Target: a CinA C-terminal domain-containing protein from bacteria; the sequence may be one domain of it. MNIEMEIGRLLTIKGLTLSIAESCTGGMVCSRITDVSGSSIYFTGGVIAYSNKIKIQMLGVKQEALDTHGAVSAQVAIEMAKGVRERYETNIGLAITGIAGPDGGSLQKPVGLVYLSLKPNTGETICKKCKFIGERKDIRIQSTQMMLEMLLEYLINGS

Its binding site joins helix and strand. Helical residues from Asp138 to Glu153 offer greasy side chains (Ile141, Met146, Leu152) among polar and acidic ones (Gln142, Gln145, Glu149). The strand from Cys127 to Ile133 adds lysines and Phe132, and helical Ile3 and Glu4 also take part.

The binder is an 89-residue minibinder, and this is the first template: MRDFYAFLRVADESAYDRVLEDLRAALATVEALRPDDENVSTRRSDGFLYVRFRLPESATEEDFEAVARRFAADNPDVIVGQVEELKVR

Here is the predicted structure of the unmutated complex.
């Protein structure tokens, strides 16, 4: 059973619903989730928040967080997960923001830097800082897979 | 304990066990990066082997990255990530 099917099984059994906010992954997480037949039982929807304007307007990310920490930061990832969960009225909200490259990196925020966040209905928000290697495609694949692994770990251990 | 991750992608799925053993051997060249078997978790997922290494707090991002980068250079289909849970909000 692949990870998407196991996630779907656990979400269904536990009666939990899911929404997803993506940036650098461009919809790849949503695509993996919806590969499972019947995923509409637990997957409500998602947004590709590819600009700061959309992070603010659609997800309620605070201008202060963007100004202080930048779009690729723990604070913004946490706010994106909270925002998508609230907007889609789901039990769990997921968020990804990062730098897939080859452009867009800096010394402090290199290509491959990705923040992942999971906001549950109750309990603490989980956030992970990732440093992935490879070309743009590799970084997006790693980001997508790690988000799914993070969700699975939460469903097994935290819910 | 701290979590460290590798994503192994090889053309032949039968090679996953061997590549994982090679990665563990490379990590073991640094004492803090030597995991016990019980601290290695794997999952086969469409086209990838996901590996989680649970290592002591003495394991550093710098040491893991140095070993992973060298290993990836010798094994071009290996994708390696470093992940740390953050103490924020």
């Amino acid at each position: 059973m692949n990870i998407e099917m196991e996630i779907g099984r656990l979400l269904t059994i536990k009666g939990l619903t899911l929404s997803i906010a993506e940036s650098c992954t461009g919809g790849m997480v949503c695509s993996r989730i919806t590969d499972v037949s019947g995923s509409s039982i637990y997957f409500t929807g998602g947004v590709i928040a590819y600009s700061n304007k959309i992070k603010i307007q659609m997800l309620g990310v605070k201008q202060e967080a963007l100004d202080t920490h930048g779009a690729v930061s723990a604070q913004v990832a946490i706010e994106m997960a909270k925002g998508v969960r609230e907007r889609y009225e789901t039990n769990i909200g997921l968020a990804i923001t990062g730098i897939a490259g080859p452009d867009g990196g800096s010394l402090q925020k290199p290509v491959g830097l990705v923040y992942l966040s999971l906001k549950p209905n109750t309990g603490e928000t989980i956030c992970k800082k990732c440093k992935f290697i490879g070309e743009r495609k590799d970084i997006r694949i790693q980001s997508t897979q790690m988000m799914l692994e993070m969700l699975l770990e939460y469903l097994i251990n935290g819910s | 304990m701290r979590d460290f991750y590798a994503f192994l992608r090889v053309a032949d799925e039968s090679a996953y066990d061997r590549v994982l053993e090679d990665l563990r051997a490379a990590l073991a060249t640094v004492e803090a990066l030597r995991p016990d078997d019980e601290n290695v978790s794997t999952r086969r997922s469409d086209g990838f082997l996901y590996v989680r290494f649970r290592l002591p707090e003495s394991a550093t991002e710098e040491d893991f990255e140095a070993v992973a980068r060298r290993f990836a250079a010798d094994n071009p289909d290996v994708i390696v990530g470093q992940v740390e849970e953050l103490k924020v909000r």

In the template, the binder's Phe7, Phe48, Tyr50 and Val83 pack on the target. Arg9, Arg43, Arg52 and Glu65 form salt bridges, and strand 4 pairs with the target's lysine-rich strand through its backbone.

Each design mutates the template, and a design predicted to bind better becomes the next template. All structures and outcomes here are computed by a model, and no experiment has checked them.

## Design 1: position 9

Q: I hope you don't mind my asking, but does threonine in place of Arg9 reduce how well the binder holds onto the target?

A: Yes, the predicted hold is greatly reduced, and the template stays. Arg9, on the binder's strand 1, forms a salt bridge with the target's Asp138, whereas the model cannot place Thr9 reliably. Threonine has no charge to offer Asp138, which may be part of the reason.

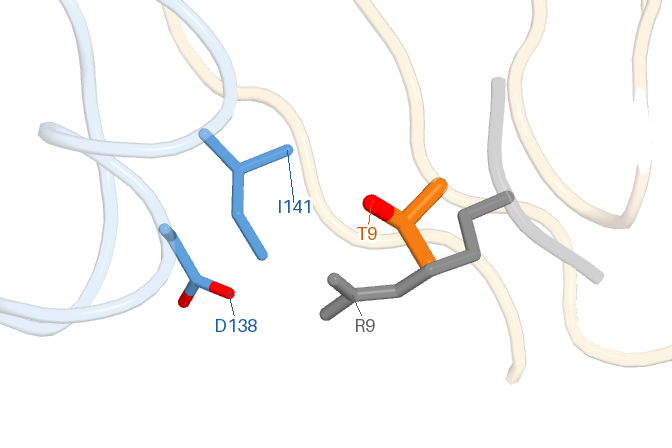
Threonine in place of Arg9, laid onto the earlier pose, with the old side chain gray, the new one orange and the target's Asp138 and Ile141 blue. The close-ups each come from a single predicted structure, whose polar contacts are dashed; a bond that most other predictions lack is treated as absent in the text.

## Design 2: positions 7, 43 and 84

Q: Tighter or looser binding after tryptophan in place of Phe7, methionine in place of Arg43 and phenylalanine in place of Glu84?

A: Much looser, by prediction, so the template stays. Phe7 (strand 1) packs on the target's Phe132, Gln142, Gln145 and Met146. Arg43 (strand 2) packs on Ile3 and pairs with Glu149, and Glu84 (strand 4) bonds to Lys129 backbone to backbone. None of the new side chains is placed reliably. Methionine cannot keep the charge pair with Glu149, a likely cost, but the three effects cannot be separated.

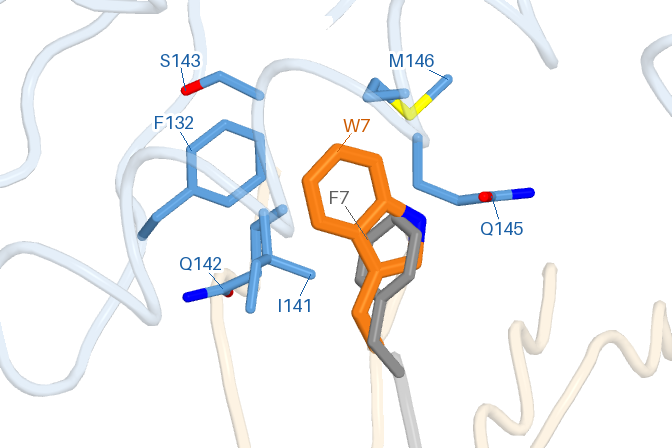
Tryptophan in place of Phe7, laid onto the earlier pose, with the target's Phe132, Ile141, Gln142, Ser143, Gln145 and Met146.

## Design 3: positions 9, 65 and 80

Q: Is the variant with glutamine in place of Arg9, tryptophan in place of Glu65 and glycine in place of Val80 worth synthesizing if my goal is tighter binding?

A: No, it is predicted to bind worse, and the template stays. Gln9 makes no steady contact where Arg9 paired with the target's Asp138. On helix 2, Trp65 packs on Lys131 but gives up Glu65's salt bridge with it. Gly80, on strand 4, has only marginal contact, as Val80 did. Elsewhere, Phe48 gains Gln145 while Arg43 leaves Ile3. Losing two charge pairs is a plausible reason.

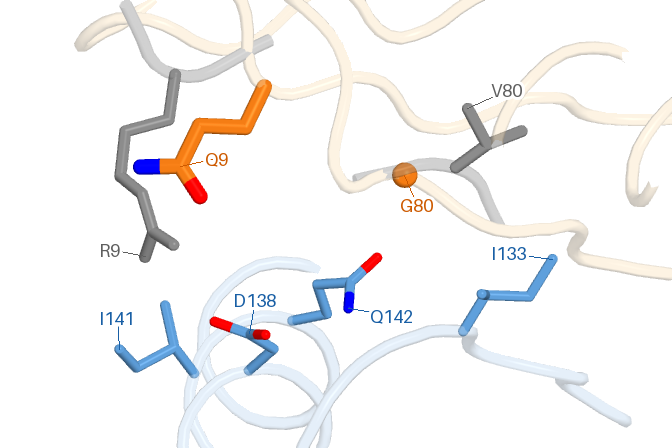
Glycine in place of Val80 and glutamine in place of Arg9, with the target's Ile133, Asp138, Ile141 and Gln142.

## Design 4: position 82

Q: Is the variant with lysine in place of Gln82 predicted to bind the target more strongly?

A: No, it appears to bind more weakly, and the template stays. Residue 82, on strand 4, keeps its backbone-to-backbone hydrogen bond with the target's Lys131. Nearby, Tyr50 loses a hydrogen bond to Glu153 while Arg54 gains a salt bridge with it. The new lysine probably sits poorly beside Lys131, since like charges repel.

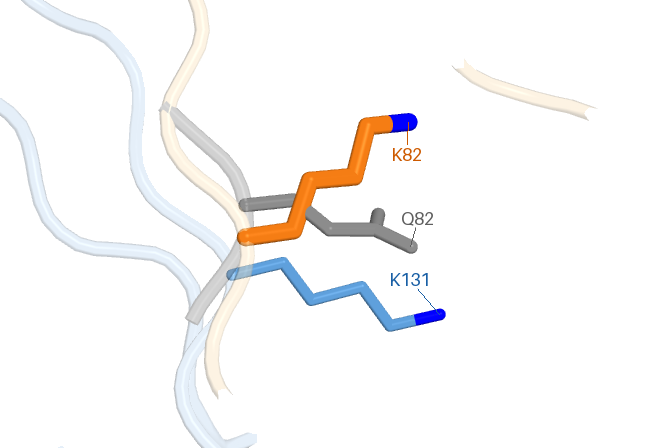
Lysine in place of Gln82, with the target's Lys131.

## Design 5: position 61

Q: Is the variant with glutamine in place of Glu61 going to bind the target worse?

A: Yes, far worse, by prediction, so the template stays. Glu61 lies on helix 2 and has no steady contact with the target, and Gln61 is not placed reliably. The mutation removes a negative charge, but the contacts do not explain so large a drop.

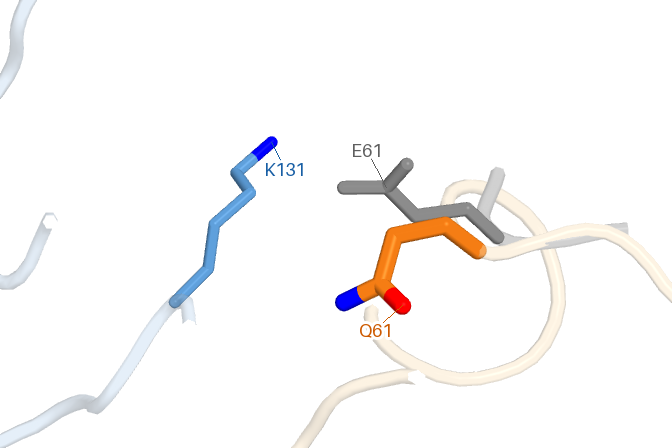
Glutamine in place of Glu61, laid onto the earlier pose, with the target's Lys131.

## Design 6: positions 52, 81 and 84

Q: I hope you don't mind my asking, but do asparagine in place of Arg52, tyrosine in place of Gly81 and tryptophan in place of Glu84 reduce how well the binder holds onto the target?

A: Yes, the predicted hold is reduced, and the template stays. Arg52 (strand 3) forms a salt bridge with the target's Glu153. On strand 4, Gly81 only grazes Lys131, Phe132 and Gln142, while Glu84 bonds to Lys129 through the backbone. The model places none of the replacements with confidence. Asparagine has no charge for Glu153, a likely loss, though each mutation's share is unknown.

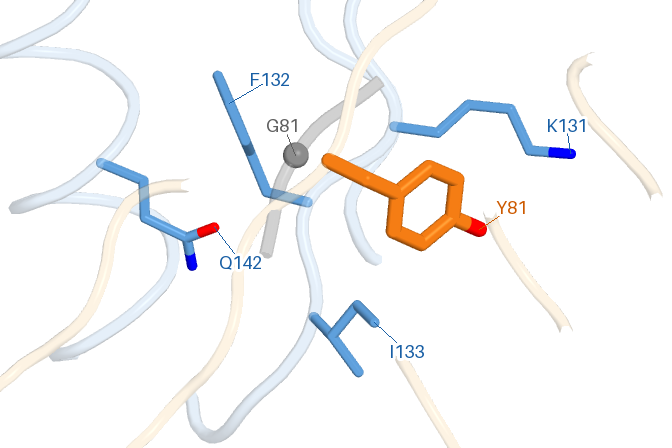
Tyrosine in place of Gly81, laid onto the earlier pose, with the target's Lys131, Phe132, Ile133 and Gln142.

## Design 7: positions 9, 48 and 88

Q: Tighter or looser binding after glutamate in place of Arg9, leucine in place of Phe48 and threonine in place of Val88?

A: Looser, by prediction, so the template stays. Glu9 puts a negative charge near the target's Asp138, where Arg9 had a salt bridge, and repulsion there is a likely penalty. On strand 3, Leu48 packs on Gln145 instead of Ile141. In the loop near the chain's end, Thr88 loses Val88's firm packing on Ile78 and Cys127. Arg69 gains packing on Ile133. The mutations cannot be judged singly.

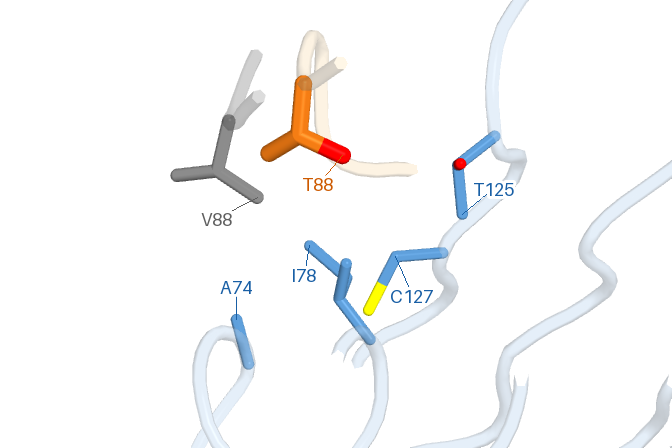
Threonine in place of Val88, with the target's Ala74, Ile78, Thr125 and Cys127.

## Design 8: positions 9, 61 and 86

Q: Is the variant with phenylalanine in place of Arg9, methionine in place of Glu61 and methionine in place of Leu86 worth synthesizing if my goal is tighter binding?

A: No, it is predicted to bind worse, and the template stays. Phe9 loses the salt bridge with the target's Asp138 and finds no steady contact, while Met61 only brushes Lys129. Met86, in the loop near the chain's end, keeps Leu86's packing on Tyr115, Cys127 and Lys129 and its backbone bond with Cys127. Elsewhere, Arg43 leaves Ile3 and Ser45 loses its hydrogen bond to Gln145, although Glu65 and Val88 gain contacts. Met86, another greasy side chain, seems the least likely culprit.

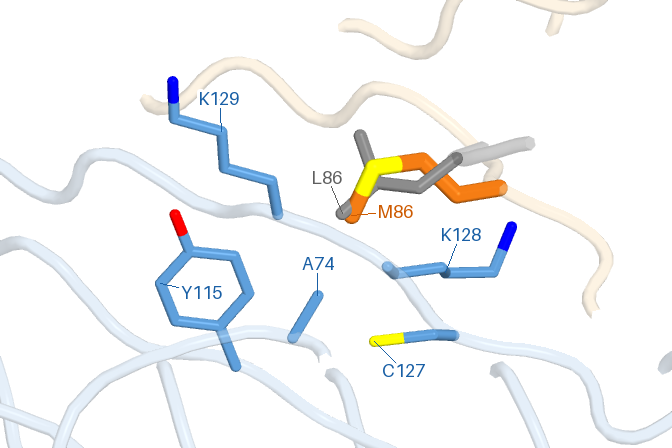
Methionine in place of Leu86, with the target's Ala74, Tyr115, Cys127, Lys128 and Lys129.

## Design 9: position 79

Q: Is the variant with leucine in place of Ile79 predicted to bind the target more strongly?

A: Yes, it appears to bind far more strongly, and it becomes the template. Ile79, on strand 4, packs on the target's Asp138; Leu79 packs on Gln142 as well. Phe7 trades Gln142 for Glu149, and Phe48 adds Gln145. Against that, Tyr5 leaves Met146, Arg9 loses its salt bridge with Asp138, and Asp46 sits near like-charged Glu4. These mixed changes do not clearly explain so large a gain.

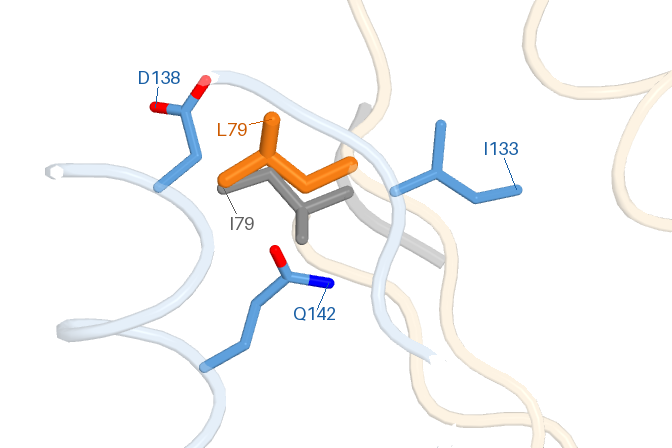
Leucine in place of Ile79, with the target's Ile133, Asp138 and Gln142.

## Design 10: positions 7, 82 and 88

Q: Is the variant with leucine in place of Phe7, threonine in place of Gln82 and alanine in place of Val88 going to bind the target worse?

A: No, better, by prediction, and it becomes the template. Phe7 packs on the target's Gln145, Met146 and Glu149; Leu7 gives up Glu149 but takes in Phe132 and Gln142. Thr82 keeps the backbone bond with Lys131. Ala88 merely grazes Glu124 and Thr125, where Val88 packed on Ile78 and Thr125. Tyr50 now packs on Glu149. The smaller, greasy leucine may suit its patch, but the three mutations share the credit.

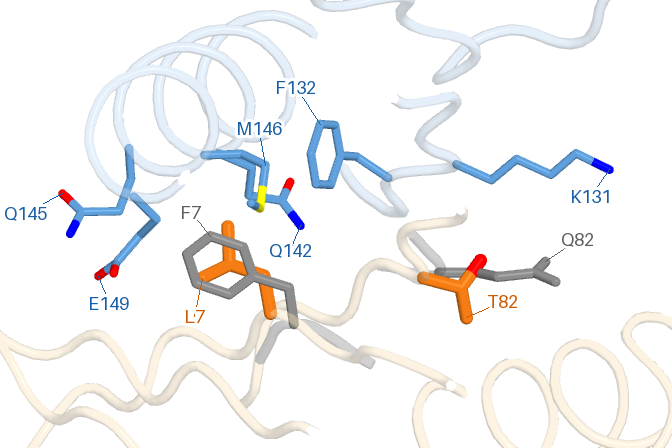
Leucine in place of Phe7 and threonine in place of Gln82, with the target's Lys131, Phe132, Gln142, Gln145, Met146 and Glu149.

## Design 11: position 22

Q: I hope you don't mind my asking, but does arginine in place of Asp22 reduce how well the binder holds onto the target?

A: No, the predicted hold is essentially unaffected, and the template stays. Residue 22 lies on helix 1 and has no steady contact with the target before or after. Even a reversed charge probably matters little there.

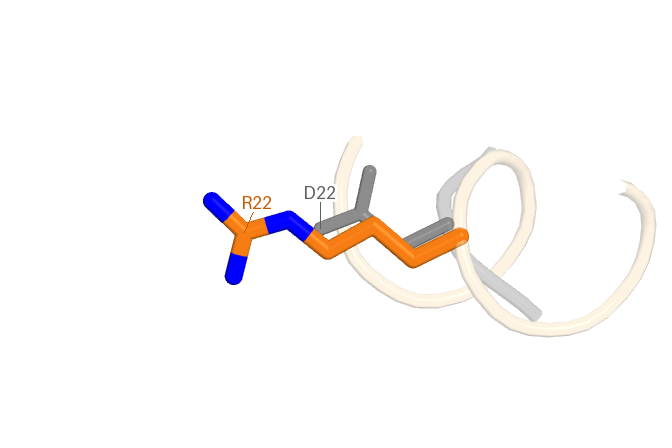
Arginine in place of Asp22, with no target residue close enough to be drawn.

## Design 12: position 7

Q: Tighter or looser binding after tyrosine in place of Leu7?

A: Much looser, by prediction, so the template stays. Tyr7 still packs on the target's Phe132 and Gln142 but loses Gln145 and Met146. Arg43 also leaves Leu152, and Tyr50 leaves Glu149. This mutation stands alone, so the drop is its own. Tyrosine is bulkier and more polar than leucine, which probably suits this patch less.

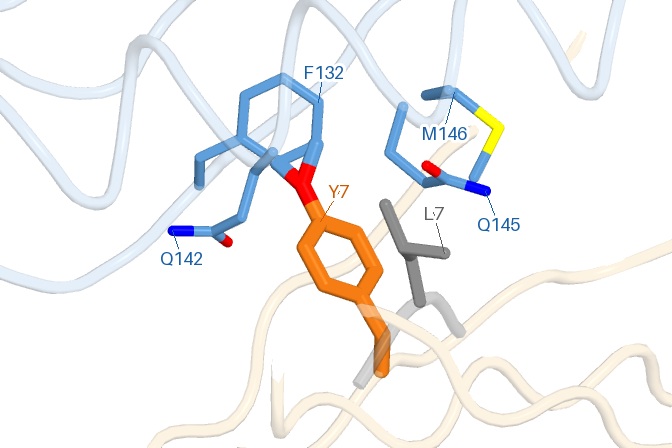
Tyrosine in place of Leu7, with the target's Phe132, Gln142, Gln145 and Met146.

## Design 13: positions 42, 79 and 85

Q: Is the variant with aspartate in place of Thr42, threonine in place of Leu79 and asparagine in place of Glu85 worth synthesizing if my goal is tighter binding?

A: Yes, likely worth it: binding is predicted to be better, and this becomes the template. Residue 42, on strand 2, has no steady contact either way. On strand 4, Thr79 keeps the target's Asp138 but drops Gln142, and Asn85 replaces a salt bridge with Lys128 by a hydrogen bond. Leu7 gains a hydrogen bond to Gln142 through its own backbone, Arg9 packs on Ile141, and Phe48 leaves Gln142. The contacts do not show which mutation helps.

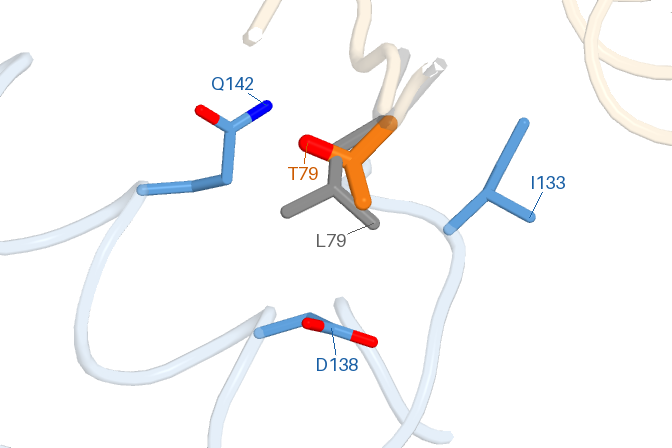
Threonine in place of Leu79, with the target's Ile133, Asp138 and Gln142.

## Design 14: positions 48, 86 and 88

Q: Is the variant with methionine in place of Phe48, asparagine in place of Leu86 and arginine in place of Ala88 predicted to bind the target more strongly?

A: No, it appears to bind far more weakly, and the template stays. Met48 keeps the target's Gln145 but loses Ile141. Asn86 keeps its backbone bond and packing at Cys127 but loses Tyr115 and Lys129. Arg88 has no steady contact, where Ala88 grazed Glu124. Glu84 gains packing on Lys129, and Arg43 leaves Ile3. Polar asparagine is probably a poor stand-in for greasy leucine, though the blame is shared.

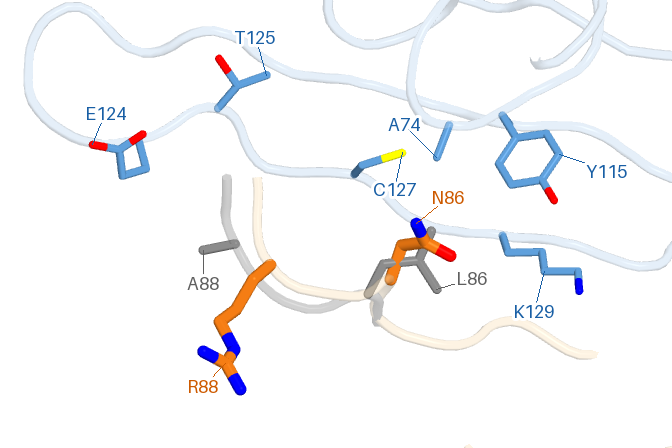
Asparagine in place of Leu86 and arginine in place of Ala88, with the target's Ala74, Tyr115, Glu124, Thr125, Cys127 and Lys129.

## Design 15: positions 9, 56 and 79

Q: Is the variant with phenylalanine in place of Arg9, aspartate in place of Pro56 and leucine in place of Thr79 going to bind the target worse?

A: No, about equally, by prediction, so the template stays. Phe9 loses Arg9's packing on the target's Ile141. Residue 56, in a loop, touches nothing steadily either way. Leu79 regains Gln142 beside Asp138, while Leu7 loses its backbone bond to Gln142. In this template Arg9 has no salt bridge to lose, which may be why phenylalanine is tolerated.

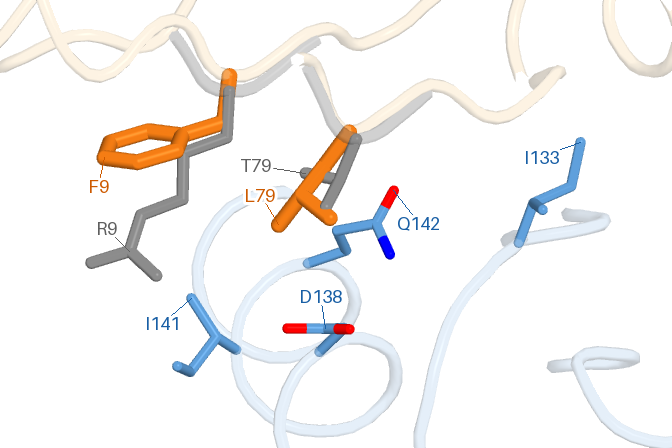
Leucine in place of Thr79 and phenylalanine in place of Arg9, with the target's Ile133, Asp138, Ile141 and Gln142.

## Design 16: positions 43, 82 and 85

Q: I hope you don't mind my asking, but do isoleucine in place of Arg43, phenylalanine in place of Thr82 and arginine in place of Asn85 reduce how well the binder holds onto the target?

A: Yes, the predicted hold is greatly reduced, and the template stays. Ile43 loses the salt bridge with the target's Glu149 and firm packing on Ile3 and Leu152. Phe82 keeps the backbone bond with Lys131 and packs on it. Arg85 gives up Asn85's hydrogen bond to Lys128. Ser45, Thr79 and Val80 gain contacts, while Leu7 leaves Phe132. Both charge changes look unfavorable: Glu149 loses its partner, and Lys128 meets a like charge.

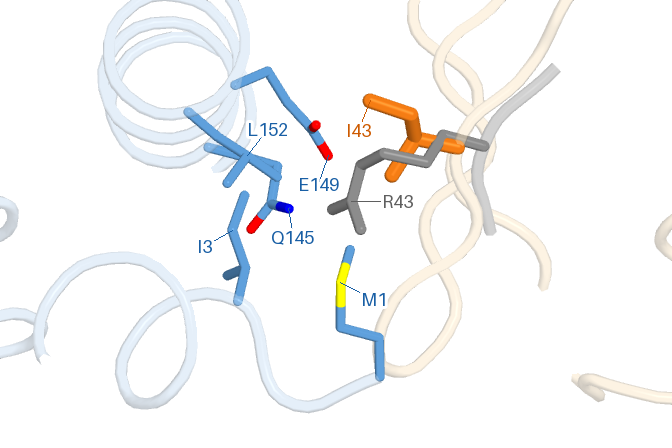
Isoleucine in place of Arg43, with the target's Met1, Ile3, Gln145, Glu149 and Leu152.

## Design 17: positions 7, 43 and 72

Q: Tighter or looser binding after glutamine in place of Leu7, asparagine in place of Arg43 and leucine in place of Ala72?

A: Much looser, by prediction, so the template stays. Gln7 packs only on the target's Gln142, losing Phe132, Gln145, Met146 and the backbone bond. Asn43 loses Ile3, Leu152 and the salt bridge with Glu149. On helix 2, Leu72 packs on Ile133 just as Ala72 does. Tyr50 and Glu65 also lose packing. Polar glutamine likely fits the greasy part of the patch poorly, but the mutations came together.

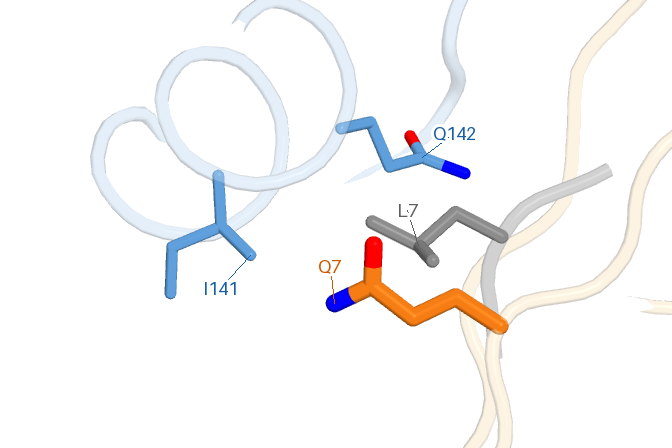
Glutamine in place of Leu7, with the old binder laid onto the new pose and the target's Ile141 and Gln142 drawn.

## Design 18: position 79

Q: Is the variant with leucine in place of Thr79 worth synthesizing if my goal is tighter binding?

A: Probably not; predicted binding looks unchanged, and the template stays. Leu79 adds the target's Gln142 to Asp138, but Leu7 loses its backbone bond to Gln142 and Arg9 leaves Ile141. These shifts may offset one another. Threonine and leucine thus look interchangeable here, so the gain in design 13 probably does not hinge on Thr79.

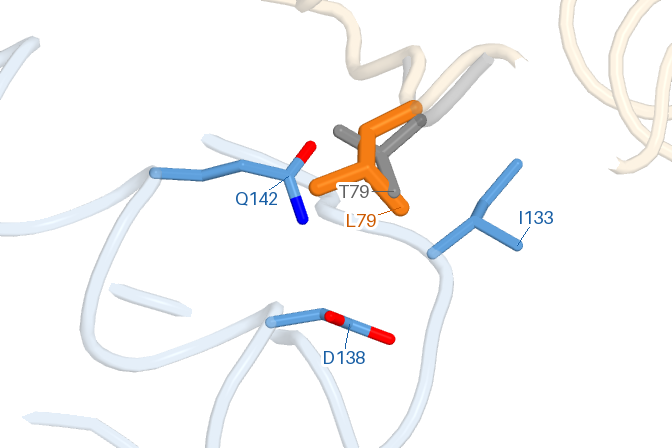
Leucine in place of Thr79, with the target's Ile133, Asp138 and Gln142.

## The best design

The overall best is design 13, predicted to bind far better than the starting binder: MRDFYALLRVADESAYDRVLEDLRAALATVEALRPDDENVSDRRSDGFLYVRFRLPESATEEDFEAVARRFAADNPDVTVGTVENLKAR

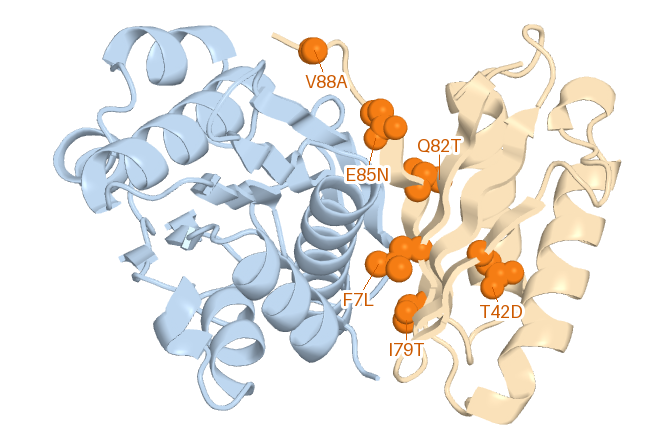
The whole final complex, with the target pale blue, the binder pale orange and the side chains that differ from the start shown as orange spheres.

## What this target wants from a binder

Q: Which positions carry the interface, what does each need, and what should be avoided?

A: The predictions favor leucine at position 7, against the target's Phe132, Gln142, Gln145 and Met146. Tyrosine alone is costly there, and tryptophan and glutamine appear only in weaker combinations. Position 43 seems to want arginine, which pairs with Glu149 and packs on Ile3 and Leu152; all three designs replacing it fall far behind, though never by that mutation alone.

Strand 4 pairs with the target's strand through its backbone, yet side chains still matter. Position 79 does better with leucine than isoleucine, and threonine serves as well as leucine. At 82, avoid lysine beside Lys131; threonine is acceptable. At 85, asparagine can hydrogen-bond Lys128, while arginine is a doubtful choice. A greasy side chain at 86 and phenylalanine at 48 look sensible, but their replacements were tested only in company.

Arg9 matters in the first template and becomes replaceable later, so a position's value depends on its surroundings. Glu61 is best left alone, though its contacts do not say why.